The binder covers a largely helical face of the antibiotic biosynthesis monooxygenase from Oceanidesulfovibrio marinus, where nonpolar side chains lie between charged ones and adjoin a short stretch of strand. All structures here, and every gain, loss or tie in binding, are computed rather than measured.

Target sequence: MIVWHSLWQRRLVRAAHSHAKEHATRRPLMSNEPVIVLAMLKFKGPIPQSVLDYLPEVVAKTRAEEGCNSYVPHVPMDGEANQIYLHESWRSKEDLDIHLKTPHLQKLVEVAGPHLAADLDVTLWKSAL

Starting binder, 89 residues: MSREERIAELKELLREYAAIIEGAADSEAAESLRRAIDNPDISVETLRSVKQLANIYALRLRIEGNEEYAARARALARRIRAVFEELEA

This is the structural model for those sequences.
Amino acid sequence: MIVWHSLWQRRLVRAAHSHAKEHATRRPLMSNEPVIVLAMLKFKGPIPQSVLDYLPEVVAKTRAEEGCNSYVPHVPMDGEANQIYLHESWRSKEDLDIHLKTPHLQKLVEVAGPHLAADLDVTLWKSAL
Amino acid sequence: MSREERIAELKELLREYAAIIEGAADSEAAESLRRAIDNPDISVETLRSVKQLANIYALRLRIEGNEEYAARARALARRIRAVFEELEA
Repeated sequence: MIVWHSLWQRRLVRAAHSHAKEHATRRPLMSNEPVIVLAMLKFKGPIPQSVLDYLPEVVAKTRAEEGCNSYVPHVPMDGEANQIYLHESWRSKEDLDIHLKTPHLQKLVEVAGPHLAADLDVTLWKSAL
Repeated sequence: MSREERIAELKELLREYAAIIEGAADSEAAESLRRAIDNPDISVETLRSVKQLANIYALRLRIEGNEEYAARARALARRIRAVFEELEA
């Protein structure tokens, strides 16, 4: 099974198996692991129309970045929509760094910023498996 | 302290934030922030967006595990928040 190389697993650096993945000495793949971003935008009131109007553009531009695995804005299922929850997956920390400097992210922050009830809540995650 | 003095304080704290970001080797991000701060016509509401951009650019410090700079950025963000609270009517 060594020959076909699984492309990078999302999981931990290699679990030892009786066989092997066995012998193939795998280099540590720490930078291979996707970076998950959970970001919350909490607004003082209903989501501003200026944010809603821009959202399709920032989503499309972000998804077009080579390092973007996924980029999905969410609103609450129930109740007043006063927040946007972004669930993102990035190929690498380096690709996330590239995203953080893009004009389309900067514009999202500029459009949303005046209306935020609290600082952006941005956390980074990796797979627990 | 007057409203004008509070705004000047806010701009100085945001310049300190840009300096932290520059120290983390992100000169382009720091320059972008300073350009906005140095605009004499910038509104307080737009300065909120500048703070959020600084927070975004400082996320790199957490990615790199640079805890000393990340702690300084968090402390500065709290001071900036306090000034914004004082500017609210």

The binder engages mainly through its third helix. Its L53, I56, L59 and I63 form a nonpolar ridge, while Q52 hydrogen-bonds to the target's D119 and L120 backbone. Each design below modifies the working design, the best so far, which is initially this starting binder.

With S49->H, Q52->K and L53->V, the first design is predicted to be a much weaker binder. No reliable bound structure emerges. Lysine cannot accept hydrogen bonds as glutamine does, and valine has less reach toward target Q106 and V109, so either may contribute.

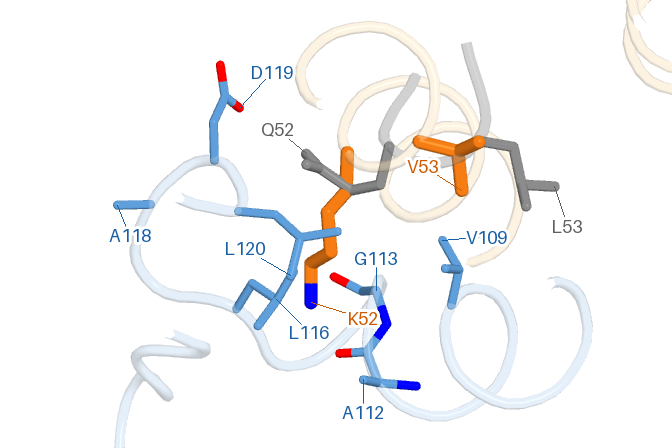
Q52->K and L53->V near target D119 and V109, with old side chains gray, new ones orange and target residues blue. Dashes in these pictures mark polar contacts in a single prediction; a bond that most other predictions lack is treated as absent in the text.

After K51->R and Y57->F, the binder is expected to hold the target more loosely. Arginine keeps the salt bridge to target D119, while phenylalanine loses the tyrosine's light contact with target L100 and Q106. The missing hydroxyl may matter, but its effect is not isolated.

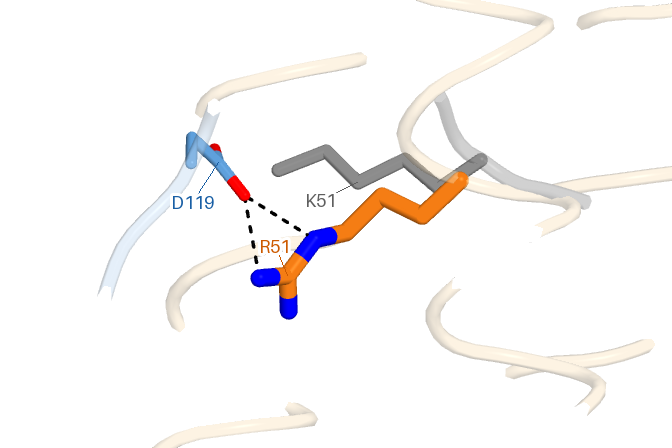
K51->R beside target D119.

Adding S49->K and Q52->Y should weaken binding greatly. The binder shifts, and lysine finds no lasting partner. Tyrosine lies against target V109, G113 and P114, bonding to the G113 backbone instead of D119 and L120. The ring may be too bulky for glutamine's niche.

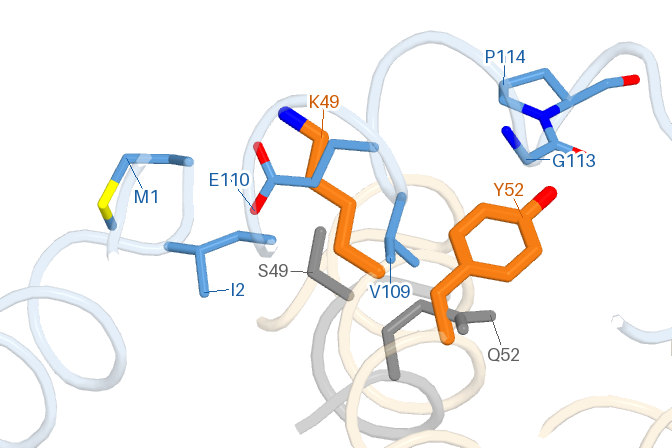
Q52->Y and S49->K near target V109, G113 and P114.

The computed verdict on S49->I with N55->A is weaker binding. Isoleucine rests on target E110 and P114, which serine only grazed, but alanine gives up a slight contact with target D119, and binder Q52 leaves target L116. Added bulk may disturb the neighboring fit.

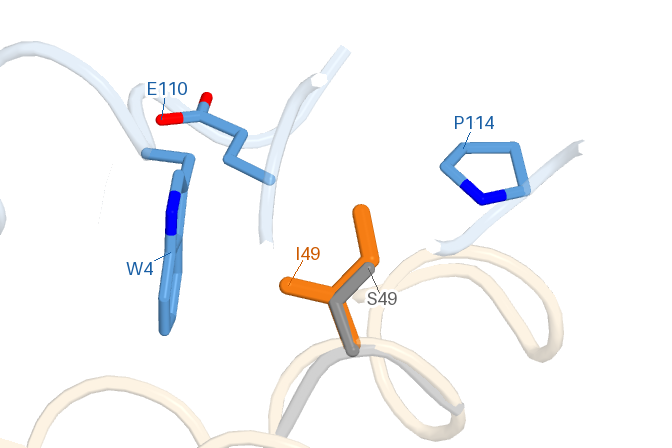
S49->I beside target E110 and P114.

Between the working design and one carrying D26->E and K51->L, the prediction favors neither. The longer loop glutamate forms a salt bridge with target K101, while leucine forfeits the one with target D119. Gain and loss may cancel.

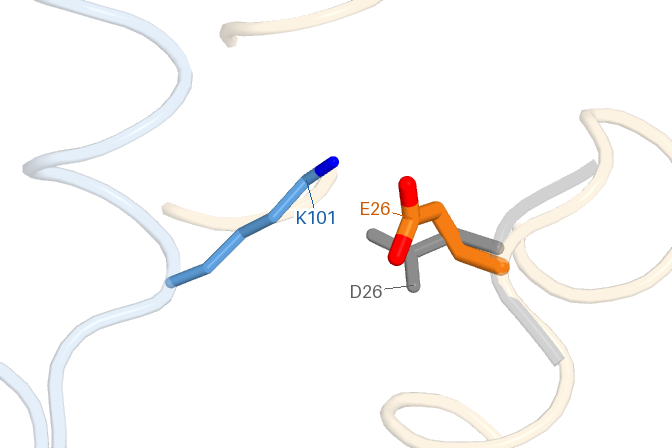
D26->E beside target K101.

The design with L59->H and R62->P is predicted to be about equally effective. Histidine surrenders most of leucine's contact with target L100, V122 and L124, and proline loses the hydrogen bond to the V122 backbone. The binder shifts, however, and new bonds from its S49 and Y57 to target V109 and Q106 may compensate.

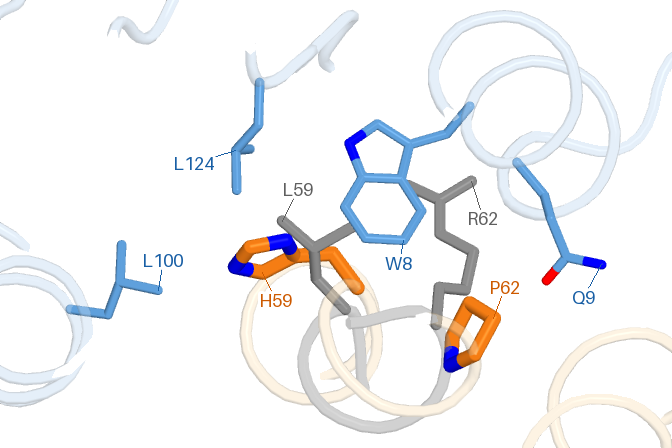
L59->H and R62->P near target L100 and L124.

After S49->T and K51->R, the modelled grip is looser. Threonine presses against target V109 and E110, and arginine again preserves the bridge to D119. These contacts do not explain the decline.

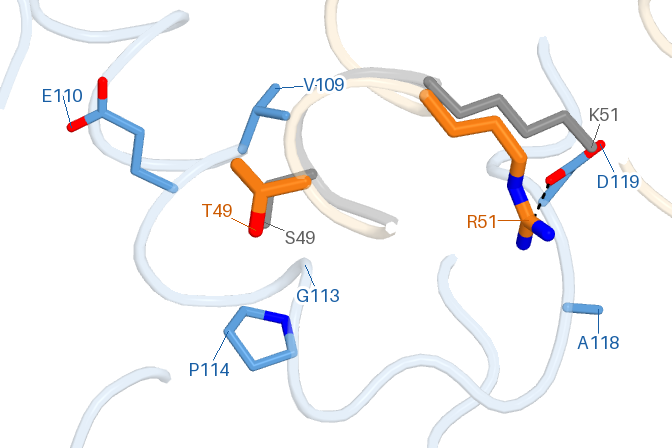
S49->T and K51->R near target V109, E110 and D119.

Introducing E45->D, R48->K and E85->D should tighten binding, and this becomes the working design. Aspartate 45 stays on target P114, now joined by lysine 48, although that lysine remains near the like-charged target K44. Position 85 has no steady partner. Elsewhere, binder N55 and Y57 hydrogen-bond to target D119 and Q106, and binder E88 pairs with K44. The trio may seat the helix better.

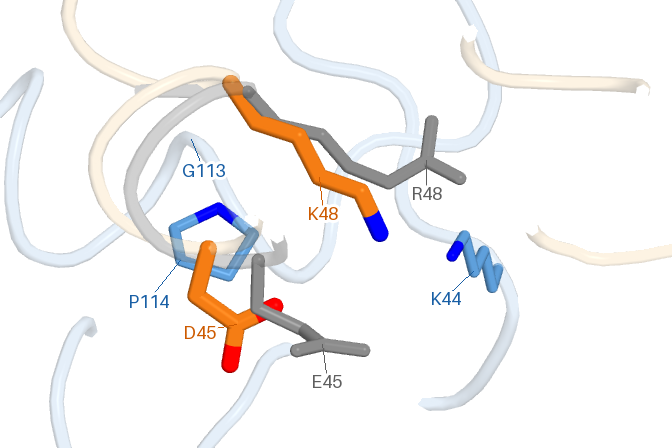
R48->K and E45->D near target K44 and P114.

For L53->D, I56->T and E64->N, the computed verdict is much weaker binding, with no dependable placement. Position 64 had no lasting contact, but the other two covered target L100, Q106, V109 and L120. Burying a carboxylate and a hydroxyl on this mostly nonpolar patch is probably costly.

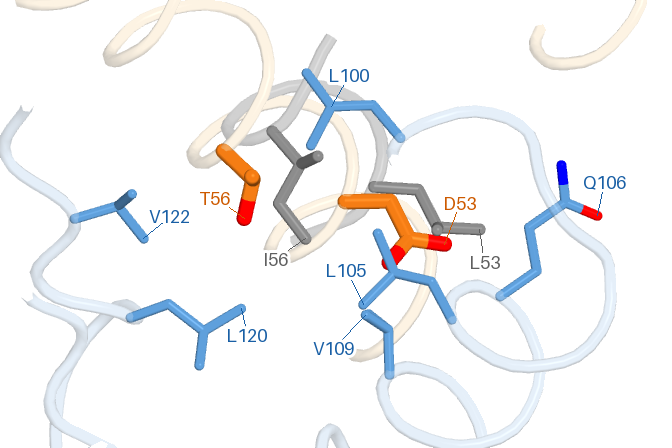
L53->D and I56->T near target L100, V109 and L120.

Given D26->N and I63->T, neither the variant nor the working design is the better predicted binder. Asparagine removes both an attraction to target K101 and a repulsion from D97. Threonine lets go of target K93 and L124, but the binder shifts and its R60 reaches K93. This end of the ridge seems adaptable.

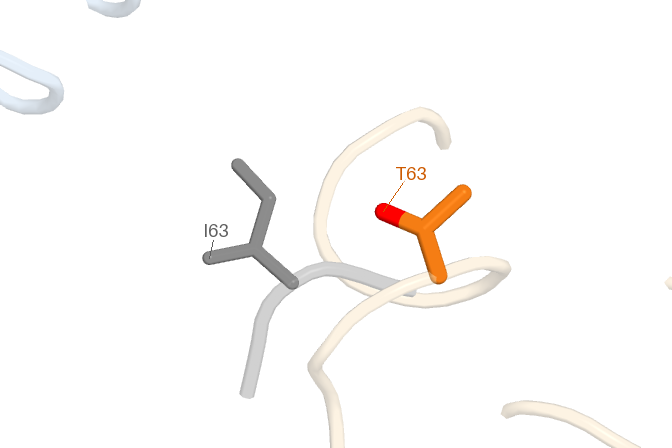
Close-up of I63->T.

The design with I20->L, D45->R and S49->D is a far weaker binder in the model, which cannot place it with confidence. Position 20 had no steady contact, and D45 lay on target P114. Serine 49 had come to hydrogen-bond with the backbone of target V109 and E110. Aspartate would face carbonyl oxygens and an acidic side chain there, a likely mismatch.

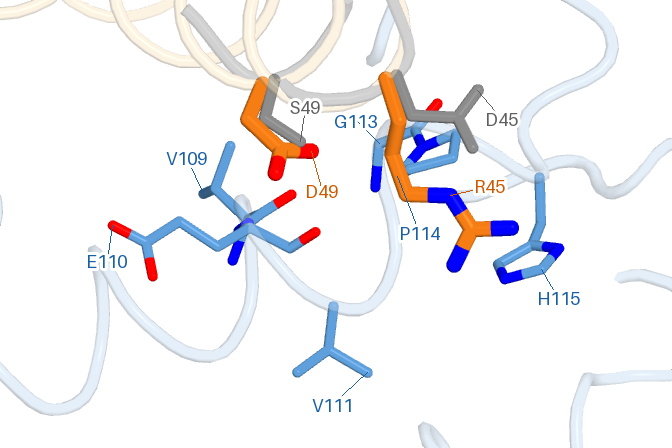
S49->D and D45->R near target V109, E110 and P114.

After D26->E, I56->M and R62->M, the binder is expected to hold on much more loosely. This time glutamate 26 misses target K101, and position 62 stays free. Methionine 56 meets target L105 and Q106 in place of L100, V109 and L120, suggesting that isoleucine's compact, branched shape matters as well as its hydrophobicity.

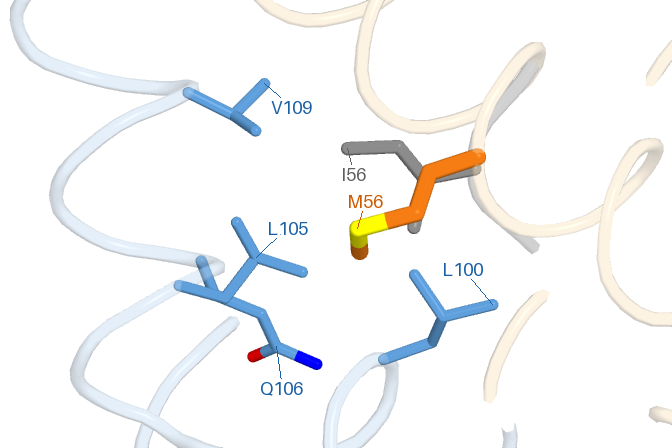
I56->M near target L100, L105, Q106 and V109.

Adding S49->N, R60->K and R62->W should make binding much weaker. Asparagine touches target V109 and E110 without serine's backbone bonds, lysine loses arginine's salt bridge to target D97, and tryptophan only brushes target H17 and L124. The binder shifts and also loses its bridge to target K44, so the cost may be spread widely.

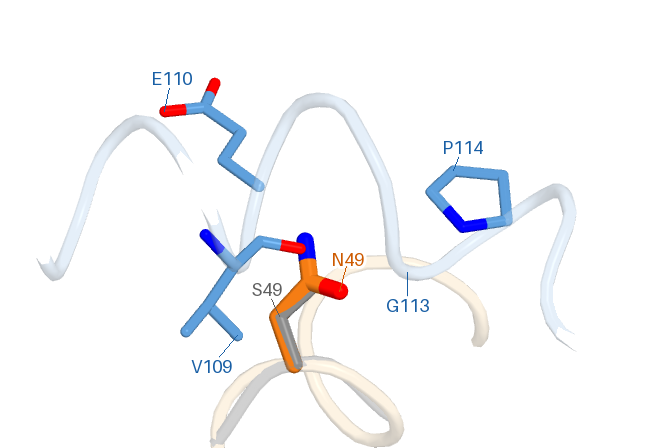
S49->N beside target V109 and E110.

The prediction for Q52->W with L59->V is a large loss, leaving no trustworthy complex. Valine shortens the reach toward target L100, V122 and L124. Since an earlier design tolerated reduced contact there, the likelier cause is a large indole replacing the glutamine bonded to target D119 and L120.

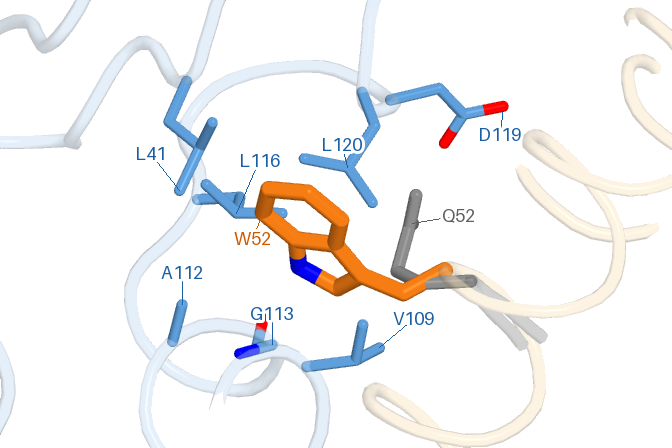
Q52->W near target L116, D119 and L120.

Comparing V50->I plus R62->E with the working design, the better predicted binder is the variant, which takes its place. Isoleucine lightly touches target W4, which valine did not, while position 62 still has no partner. Binder I21 also meets W4, and binder E28 pairs with target R10. Engaging the target's N-terminal segment may outweigh the lost bonds to target Q106 and D97.

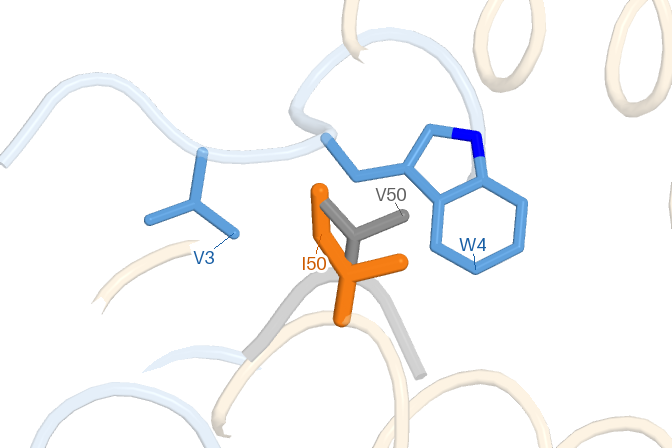
V50->I beside target V3 and W4.

With L53->V and L59->K, the design is predicted to be a much weaker binder. Valine keeps target W4, W8 and V109 but loses Q106. Lysine bonds to the target V122 backbone while abandoning L100 and L124, and the recent contacts of binder I21 and E28 vanish. One hydrogen bond seems poor compensation for the lost nonpolar cover.

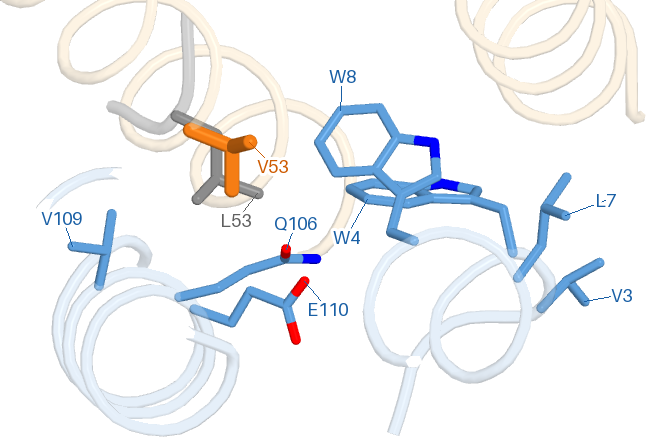
L53->V among target W4, W8, Q106 and V109.

After Q52->A and L53->E, the modelled hold is far looser. Alanine cannot make glutamine's hydrogen bonds to target D119 and L120. Glutamate still lies against target W4, W8 and V109, but puts a charge among nonpolar groups. Both changes plausibly hurt.

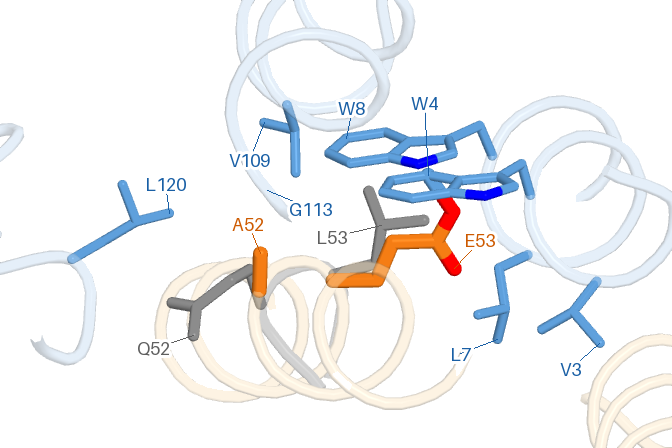
L53->E and Q52->A near target W4, V109 and L120.

Adding E9->L and T46->N should make binding tighter, and both are kept. Position 9 has no steady target contact before or after. Asparagine skims target M1 as well as the I2 that threonine grazed. Binder S32 gains a hydrogen bond to the target W4 backbone, and binder R81 settles against target D119, so the benefit may be indirect.

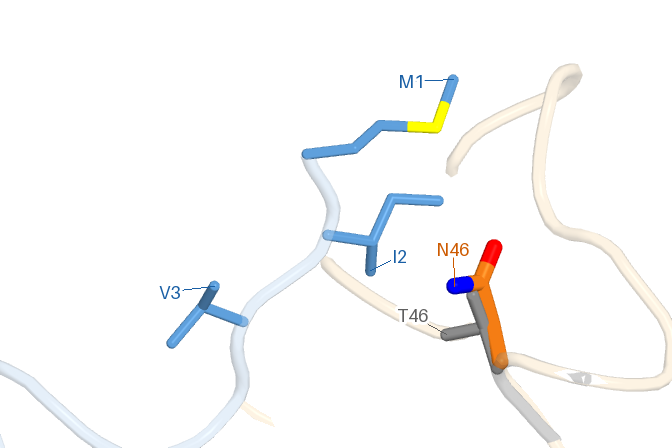
T46->N beside target M1, I2 and V3.

This last design is the best overall, predicted to bind far better than the start through a confidently modelled interface. It carries E9->L, E45->D, T46->N, R48->K, V50->I, R62->E and E85->D.

Final binder: MSREERIALLKELLREYAAIIEGAADSEAAESLRRAIDNPDISVDNLKSIKQLANIYALRLEIEGNEEYAARARALARRIRAVFDELEA

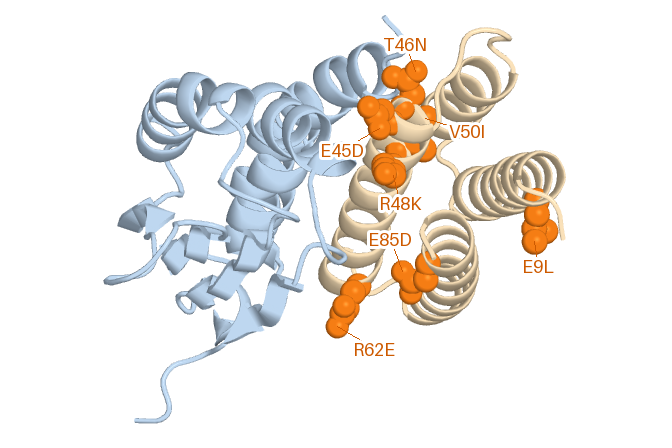
The final complex, with target pale blue, binder pale orange and side chains that differ from the start as orange spheres.

The predictions favor a conserved center on the binder's third helix, though substitutions always came in groups and single assignments remain inferences. Position 52 suits glutamine, which bonds to target D119 and the L120 backbone. Positions 53 and 56 suit leucine and isoleucine, covering target V109, L100 and L120. Position 49 suits a small serine against the target backbone near E110, since every design with a larger residue there fared worse. Leucine 59 and isoleucine 63 extend the ridge, with more latitude for change.

Around this center, the favored design surrounds target W4 with nonpolar binder residues I21, L33, L53 and A54, lays Y57 on target W8, and sets D45 and K48 on target P114. Binder K51 and R81 complement target D119, while binder E64 and E88 complement target K101 and K44. The predictions discourage aromatic bulk at 52, charge or shortening at 53, a polar or unbranched residue at 56, and lysine at 59.